This site on the DUF2969 domain-containing protein from Lactococcus mixes acidic and hydrophobic side chains along a helix and its neighbouring strands. An antibody Fv has to cover the greasy surface while compensating for the water it strips from nearby carboxylates. All structures and binding effects here are computed, not measured, and may be mistaken.

Target: MSKKKDTELEIIDTADGAVIKSGKKTIAEIKEKSGNFVIVFSGKEIATVTSFEAALEEAIMAYNLSI

Starting Fv: VH: QVQLVQSGAEVKKPGASVKVSCKASGYNFLGYVIHWVRQAPGQGLEWMGYIMISIDRKNYHQNFKDRVTMTRDTSISTAYMELSRLRSDDTAVYYCARKPTSLNKEKNLDPWGQGTTVTVSS VL: DIVMSQSPSSLSASVGDRVTITCKSSQSISGPVSKVNLLAWYQQKPGKSPKLLIYWASNRASGVPDRFSGSGSGTDFTLTISSLQPEDFATYYCQQSYNGTTFGQGTKLEIK

In silico complex, binder last:
Amino acid sequence: MSKKKDTELEIIDTADGAVIKSGKKTIAEIKEKSGNFVIVFSGKEIATVTSFEAALEEAIMAYNLSI
Amino acid sequence: QVQLVQSGAEVKKPGASVKVSCKASGYNFLGYVIHWVRQAPGQGLEWMGYIMISIDRKNYHQNFKDRVTMTRDTSISTAYMELSRLRSDDTAVYYCARKPTSLNKEKNLDPWGQGTTVTVSS
Amino acid sequence: DIVMSQSPSSLSASVGDRVTITCKSSQSISGPVSKVNLLAWYQQKPGKSPKLLIYWASNRASGVPDRFSGSGSGTDFTLTISSLQPEDFATYYCQQSYNGTTFGQGTKLEIK
């Protein structure tokens, strides 16, 4: 049985950053604050980085390592 | 299977522009990032920038930000890179590459397109 | 930009040799949350697109033979080919993805 493509991660733009979803489930958020990017994972702020791409990479990595 | 298929070779004169296409198949185009990397003859890999497809967010390397435009057409799963005001040192093979996503593991740039040769000569 | 410096620029080796290629970043490329090193290695054969070999400094991509291994942390990284094969004749690139993307200048491996 082939793996369903709709379970892949989606990145959705928001007013203050982005939301990362797996299907309907939000797995992480990135919030821009004062030129920095705060990573929210499992409802908690887990890090702050200086670029959007670093925030995205760390958020995806946090999720991949948690599963 | 996941594939990136690029447009064919281009020959351009200095001062012109070139627009390279990268058609994606075998995965959900909206959920990923397309990077553009070029390679001049006999030289190494040079990162040009990326476009996040779902949110149309772009990040261009400073060496290209005044001349490059990255776009996408989600209705045909295609990303584009346009480089303007071409000069002879823009002669290179231009690659698109996907940042793959897995629920279990994230890989780096995989797959790559086959490359598009752009030759700039007077 | 984070500068990635490879050494050597080229080398020649015989089939069966152990080959080591190094890559040094101008700053740490360890993720503040994940604690993994955001370094990848690519192989490129003449006329072909690059192929991902190693991600996170030490993880082999799918289908990559066991003779390829990556190691290192912080700023100093190594790609090792434990027993060189004829098909390993190629140019090798390291790449950071901690902040943007930067490639090393490449290491051309020639087989004697």
């Amino acid at each position: 049985m082939s793996k369903k493509k709709d379970t892949e991660l989606e990145i959705i733009d928001t007013a203050d950053g982005a939301v990362i979803k797996s299907g309907k489930k939000t797995i992480a958020e990135i919030k821009e604050k004062s030129g920095n990017f705060v990573i929210v994972f499992s409802g908690k702020e887990i890090a702050t980085v200086t670029s959007f791409e670093a925030a995205l990479e760390e958020a995806i990595m946090a999720y991949n390592l948690s599963i | 299977q996941v594939q990136l298929v690029q447009s064919g070779a281009e020959v351009k004169k200095p001062g012109a522009s070139v627009k390279v296409s990268c058609k994606a198949s075998g995965y959900n185009f909206l959920g990923y990032v397309i990077h553009w990397v070029r390679q001049a003859p006999g030289q190494g890999l040079e990162w040009m920038g990326y476009i996040m497809i779902s949110i149309d967010r772009k990040n261009y390397h400073q060496n290209f930000k005044d001349r490059v435009t990255m776009t996408r057409d989600t209705s045909i799963s295609t990303a584009y890179m346009e480089l303007s005001r071409l000069r002879s040192d823009d002669t290179a093979v231009y690659y698109c590459a996907r940042k793959p996503t897995s629920l279990n593991k994230e890989k780096n740039l995989d797959p790559w397109g086959q490359g598009t040769t752009v030759t700039v000569s007077s | 930009d984070i500068v990635m410096s490879q050494s050597p620029s080229s080398l020649s080796a015989s089939v069966g040799d152990r080959v080591t290629i190094t890559c040094k970043s101008s700053q740490s490329i360890s993720g503040p949350v994940s604690k993994v090193n955001l370094l990848a290695w690519y192989q490129q054969k003449p006329g072909k697109s690059p192929k991902l070999l190693i991600y996170w400094a030490s993880n082999r991509a799918s289908g990559v033979p066991d003779r390829f291994s990556g190691s290192g942390s912080g700023t100093d990284f190594t790609l090792t080919i434990s027993s060189l094969q004829p098909e390993d004749f190629a140019t090798y690139y390291c790449q950071q993805s901690y902040n943007g993307t930067t490639f090393g200048q490449g290491t051309k491996l020639e087989i004697k």

Numbering is sequential within each chain. Binder residues carry a VH or VL label, and unlabelled residues belong to the target. The baseline is the best design so far.

### Candidate 1

VH Glu106Met with VL Pro32Arg/Val33Ile weakens predicted binding. In the baseline, VL Pro32 rests against Val49 and Glu58, while VL Val33 touches Ile46 and Ala62 and hydrogen-bonds to Glu58 through its backbone. Disturbing this loop may outweigh removing the charge of VH Glu106 near Glu57, but there is no reliable model of the complex to check.

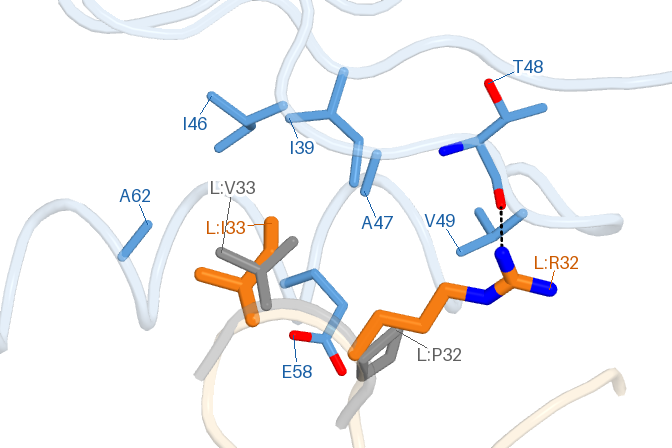
VL Pro32Arg/Val33Ile near Ile46, Val49 and Glu58, with old side chains gray, new ones orange and target residues blue. These views use one predicted model apiece and draw its polar contacts as dashes; only those that persist from model to model count as bonds in the text.

### Candidate 2

VH Gly31Tyr/Tyr32His/Arg57Val leaves predicted binding about the same. VH Tyr31 lies against Glu8 and Glu10, and VH His32 hydrogen-bonds to Glu8, but VH Val57 gives up the arginine's contact with Phe52. Gains and losses may cancel, and the baseline stays.

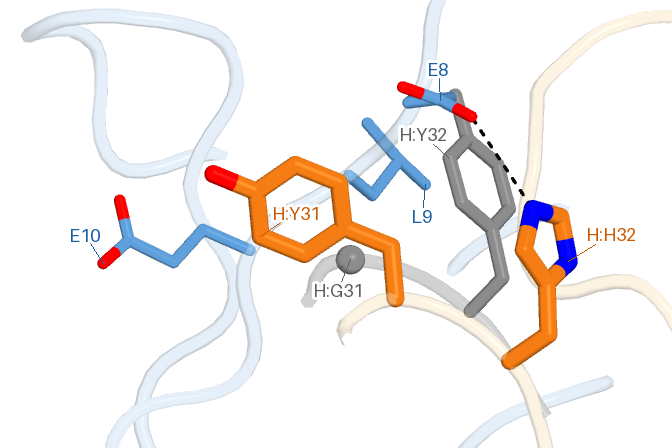
VH Gly31Tyr/Tyr32His beside Glu8, Leu9 and Glu10.

### Candidate 3

With VH Met52Leu/Asn104Ser/Lys107Ser, predicted binding is much stronger, and this becomes the baseline. The replaced residues' own contacts do not explain it: VH Leu52 meets Phe52 and Leu56 more lightly than methionine, VH 104 still only grazes Asn64, and VH 107 stays unengaged.

CDR-H3 may instead settle differently. VH Thr101 now reaches Leu56, VH Leu103 reaches Met61, and VH Glu106 no longer sits near the like charge of Glu57.

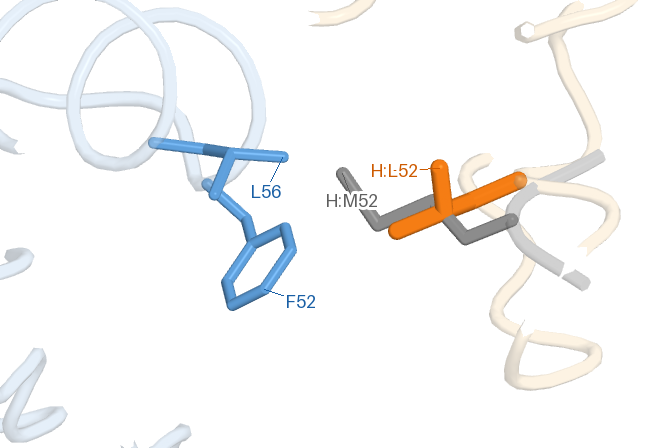
VH Met52Leu beside Phe52 and Leu56.

### Candidate 4

VH Arg57Phe/Pro100Leu with VL Gly31Gln has a strongly negative predicted effect. In the current baseline, VH Arg57 in CDR-H2 leans on Phe52 and forms a salt bridge with Asp13, which phenylalanine cannot do. VH Pro100 and VL Gly31 only skim Glu57 and Glu58, respectively. The new complex is too uncertain to interpret, so the missing charge is only a suspect.

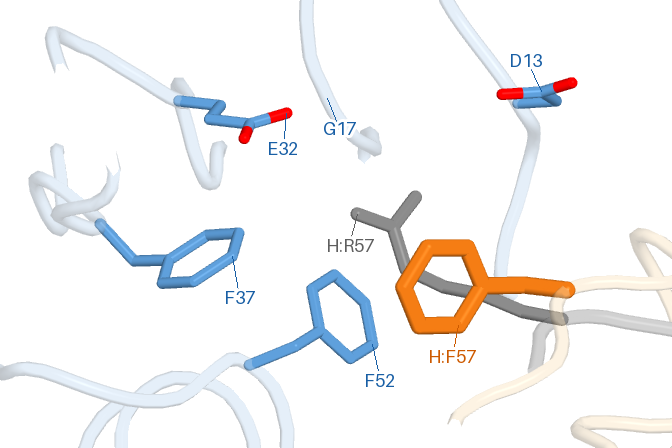
VH Arg57Phe near Asp13, Glu32 and Phe52.

### Candidate 5

VH Arg57Phe with VL Gly31Tyr makes predicted binding much weaker. No dependable binding arrangement emerges even with VH Pro100 intact. Losing the Asp13 salt bridge is again plausible, though the tyrosine introduced near Glu58 may contribute.

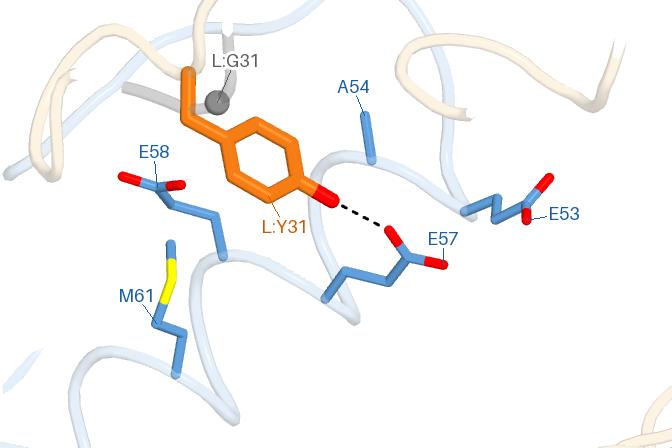
VL Gly31Tyr near Ala54, Glu57 and Glu58.

### Candidate 6

For VH Glu106Gly with VL Ser34Thr, the predicted effect is negative. VL Thr34 keeps serine's hydrogen bonds to Glu58 and adds contact with Ala62 and Leu65, but neighbouring VL Val33 loses its packing against Glu58 and Met61. VH 106 has no lasting contact either way. Glycine there may loosen CDR-H3, where VH Thr101 leaves Leu56.

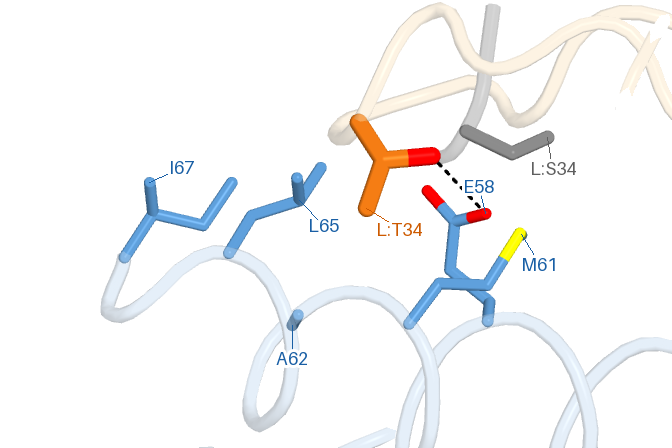
VL Ser34Thr among Glu58, Met61, Ala62 and Leu65.

### Candidate 7

VH Tyr50Asn with VL Gly31Arg/Asn99Arg gives far weaker predicted binding. In the baseline, VH Tyr50 hydrogen-bonds to the Glu53 backbone and VL Asn99 to Thr50. Both bonds are at risk, although the new contacts cannot be assigned. Simply adding positive charge appears insufficient on this acidic surface.

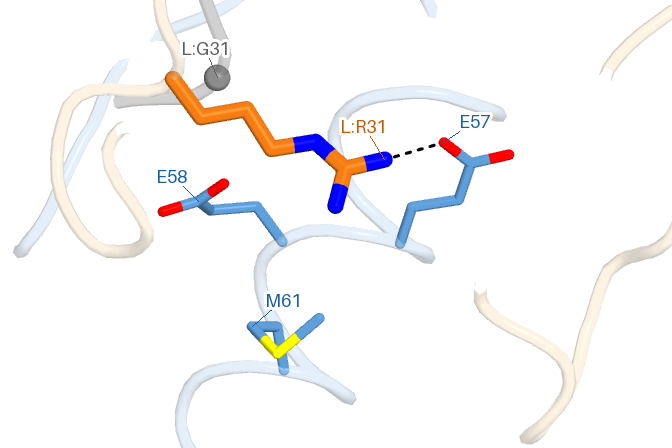
VL Gly31Arg near Glu57, Glu58 and Met61.

### Candidate 8

VH Leu103Pro/Ser104Asn with VL Leu38Lys strengthens predicted binding, and all three replacements carry forward. Where leucine hardly reaches Glu58, VL Lys38 in CDR-L1 forms salt bridges with Glu57 and Glu58. VH Pro103 retains contact with Glu57 and Met61, adds Ile60 and may stiffen CDR-H3, while VH Asn104 has no steady partner. The charge pairing is a likely contributor, but it is not tested alone.

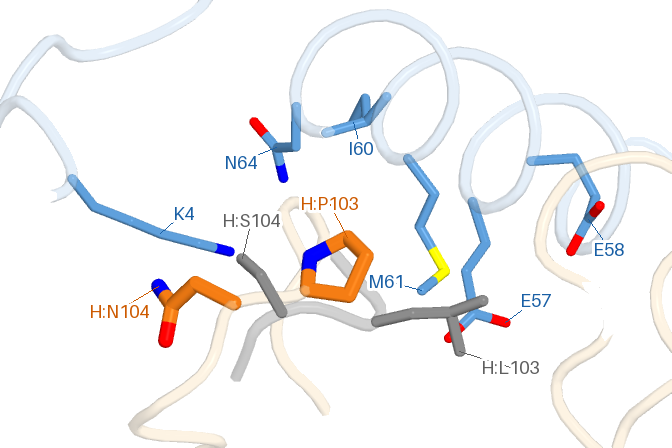
VH Leu103Pro/Ser104Asn near Glu57, Ile60, Met61 and Asn64.

### Candidate 9

Combining VH Arg57Tyr with VL Gly31Arg/Lys38Asn has a large negative predicted effect. Neutral side chains replace the partners of Asp13, Glu57 and Glu58, and the added arginine apparently cannot compensate. No trustworthy structure shows where it would sit.

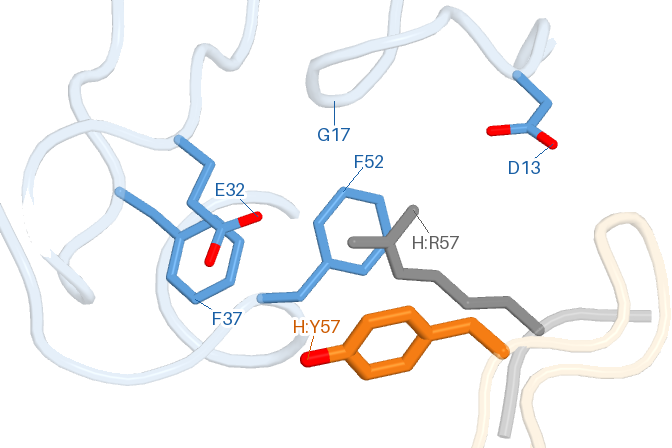
VH Arg57Tyr near Asp13, Glu32 and Phe52.

### Candidate 10

With VH Arg57Tyr and VL Val33Tyr/Asn99His, predicted binding is much weaker. VH Tyr57 still touches Phe52 but cannot form the Asp13 salt bridge, and VL His99 loses the Thr50 hydrogen bond. VL Tyr33 keeps valine's partners, which points toward the lost polar pairs as a cause. VH Pro103 also shifts from Glu57 and Met61 toward Thr7, Leu9 and Tyr63.

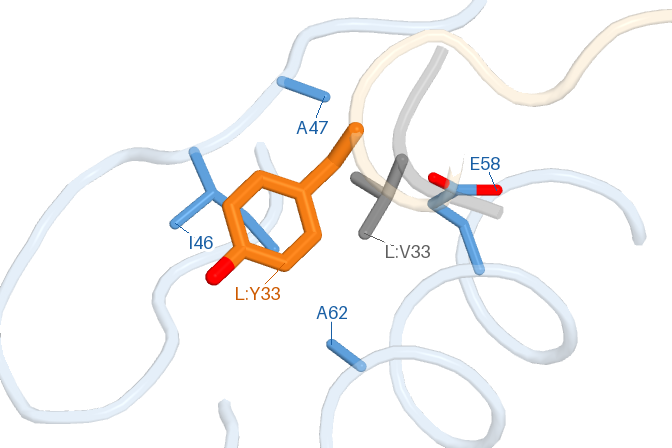
VL Val33Tyr beside Ile46, Glu58 and Ala62.

### Candidate 11

VL Ser34Thr/Trp56Gly/Asn99Asp weakens predicted binding. The hydrogen bonds to Glu58 and Thr50 survive, but Glu57 loses both its light contact with VL Trp56 and its packing with VH Pro103. Removing the indole may leave the surrounding loops less supported, and VL Asp99 adds negative charge near an acidic helix.

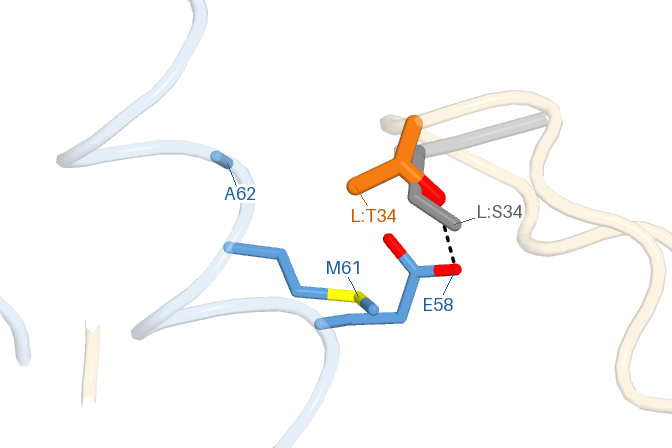
VL Ser34Thr beside Glu58, Met61 and Ala62.

### Candidate 12

For VH Thr101Ile/Pro103Ile with VL Lys38Leu, the predicted effect is strongly negative. VH Ile101 adds Leu56 to its contact with Ile11, and VH Ile103 trades Glu57 and Met61 for Leu9 and Tyr63. VL Leu38 forfeits the salt bridges to Glu57 and Glu58. Hydrophobic contact elsewhere seems a poor substitute for pairing those glutamates.

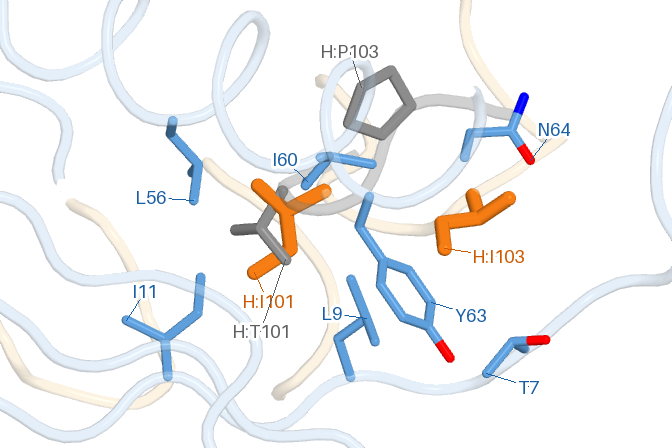
VH Thr101Ile/Pro103Ile near Leu9, Ile11, Leu56 and Ile60, with the old binder overlaid on the new pose.

### Candidate 13

VH Val33Phe with VL Gly31Leu has a positive predicted effect and becomes the baseline. VH Phe33 in CDR-H1 reaches Glu53 and Leu56, which valine does not engage. VL Leu31 lies along Ala54, Glu57 and Glu58, where glycine offers almost nothing. Both probably fill space against the helix, since even glutamate has a nonpolar stem to cover. Glu53 also gains a hydrogen bond from VH Tyr50 while losing its links to VH His35 and VH Lys99.

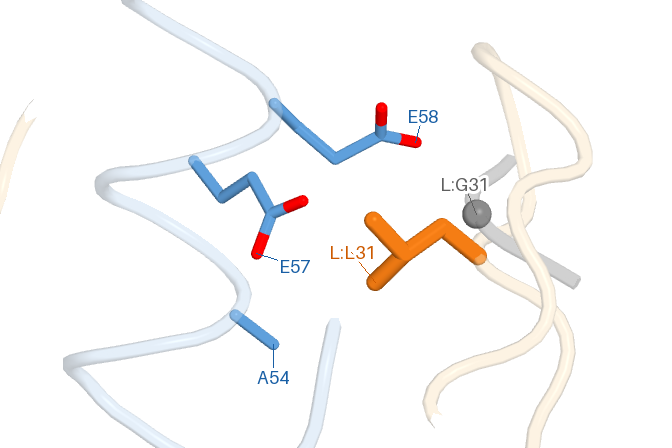
VL Gly31Leu beside Ala54, Glu57 and Glu58.

### Candidate 14

VH Arg57Lys with VL Asn99Tyr/Gly100Arg leaves predicted binding far weaker. VH Arg57 bridges Asp13 and Glu32 in this baseline. Lysine keeps the charge and the Phe52 contact but pairs with neither acid, suggesting that the guanidinium's reach and shape matter. In CDR-L3, VL Tyr99 also drops the Thr50 hydrogen bond, while VL Arg100 preserves the backbone bond to Glu53.

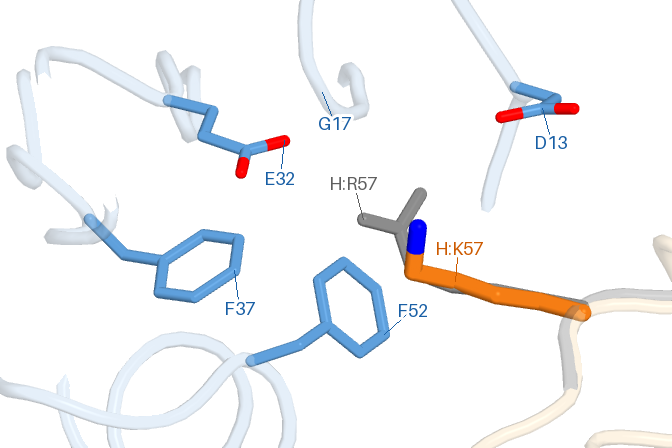
VH Arg57Lys near Asp13, Glu32 and Phe52.

### Candidate 15

With VL Ser34Asp/Val36Ile/Tyr98His, the predicted effect is negative. VL Asp34 exchanges serine's hydrogen bonds to Glu58 for a carboxylate close to it, a likely source of repulsion. VL Ile36 meets Met61 less fully than valine does, and VL His98 retains the backbone bond to Ser51.

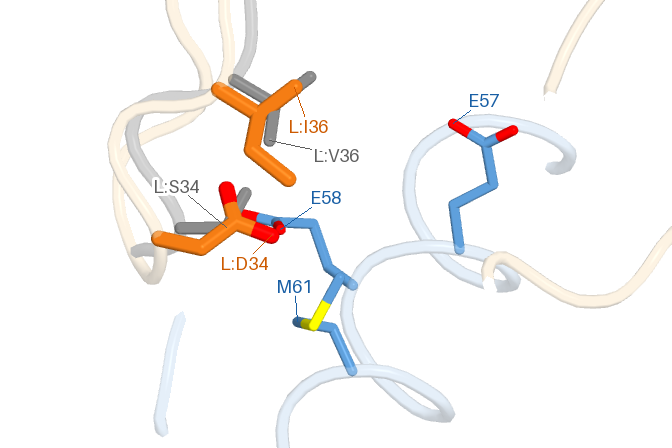
VL Ser34Asp/Val36Ile near Glu57, Glu58 and Met61.

### Candidate 16

VH Phe33Ser/Ser102Arg/Asn104His gives weaker predicted binding. VH Ser33 no longer reaches Glu53 or Leu56, and VH His104 loses the contacts that asparagine makes with Asp6 and Asn64 in this baseline. VH Arg102 replaces serine's hydrogen bond to Asp6 with bonds to the Asp6 and Leu9 backbones and touches Thr7 and Ile60, apparently too little to compensate.

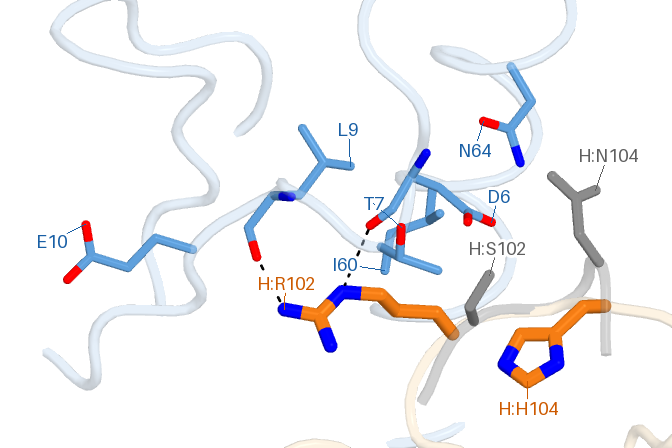
VH Ser102Arg/Asn104His near Asp6, Leu9, Ile60 and Asn64.

### What the target wants

Candidate 13 is the best overall, with much stronger predicted binding than the start. It carries VH Val33Phe/Met52Leu/Leu103Pro/Lys107Ser and VL Gly31Leu/Leu38Lys, with VH 104 back at asparagine.

Final Fv: VH: QVQLVQSGAEVKKPGASVKVSCKASGYNFLGYFIHWVRQAPGQGLEWMGYILISIDRKNYHQNFKDRVTMTRDTSISTAYMELSRLRSDDTAVYYCARKPTSPNKESNLDPWGQGTTVTVSS VL: DIVMSQSPSSLSASVGDRVTITCKSSQSISLPVSKVNKLAWYQQKPGKSPKLLIYWASNRASGVPDRFSGSGSGTDFTLTISSLQPEDFATYYCQQSYNGTTFGQGTKLEIK

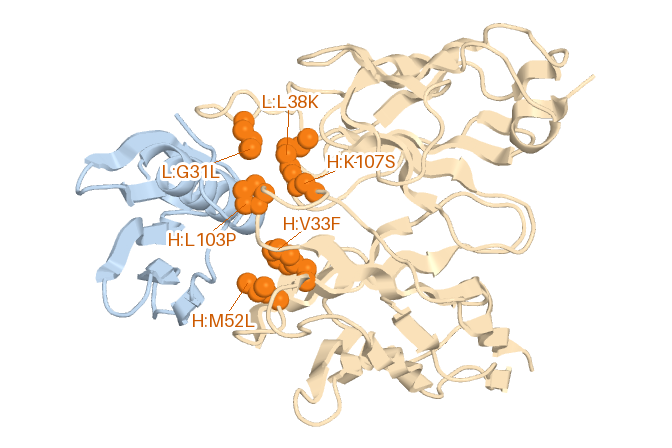
The final complex, with the target pale blue, the binder pale orange and side chains that differ from the start as orange spheres.

Because the replacements come in groups, individual preferences are inferences. The predictions favor well-placed positive charges: VH Arg57 facing Asp13 and Glu32, and VL Lys38 facing Glu57. They favor nonpolar cover for the helix from VH Phe33, VH Leu52, VH Pro103 and VL Leu31. They also favor neutral hydrogen-bonding partners: VH Tyr50 for Glu53, VL Ser34 for Glu58 and VL Asn99 for Thr50.

On the same evidence, avoid trading salt bridges for hydrophobic bulk, placing an acid beside Glu58, or adding arginines at the expense of established hydrogen bonds.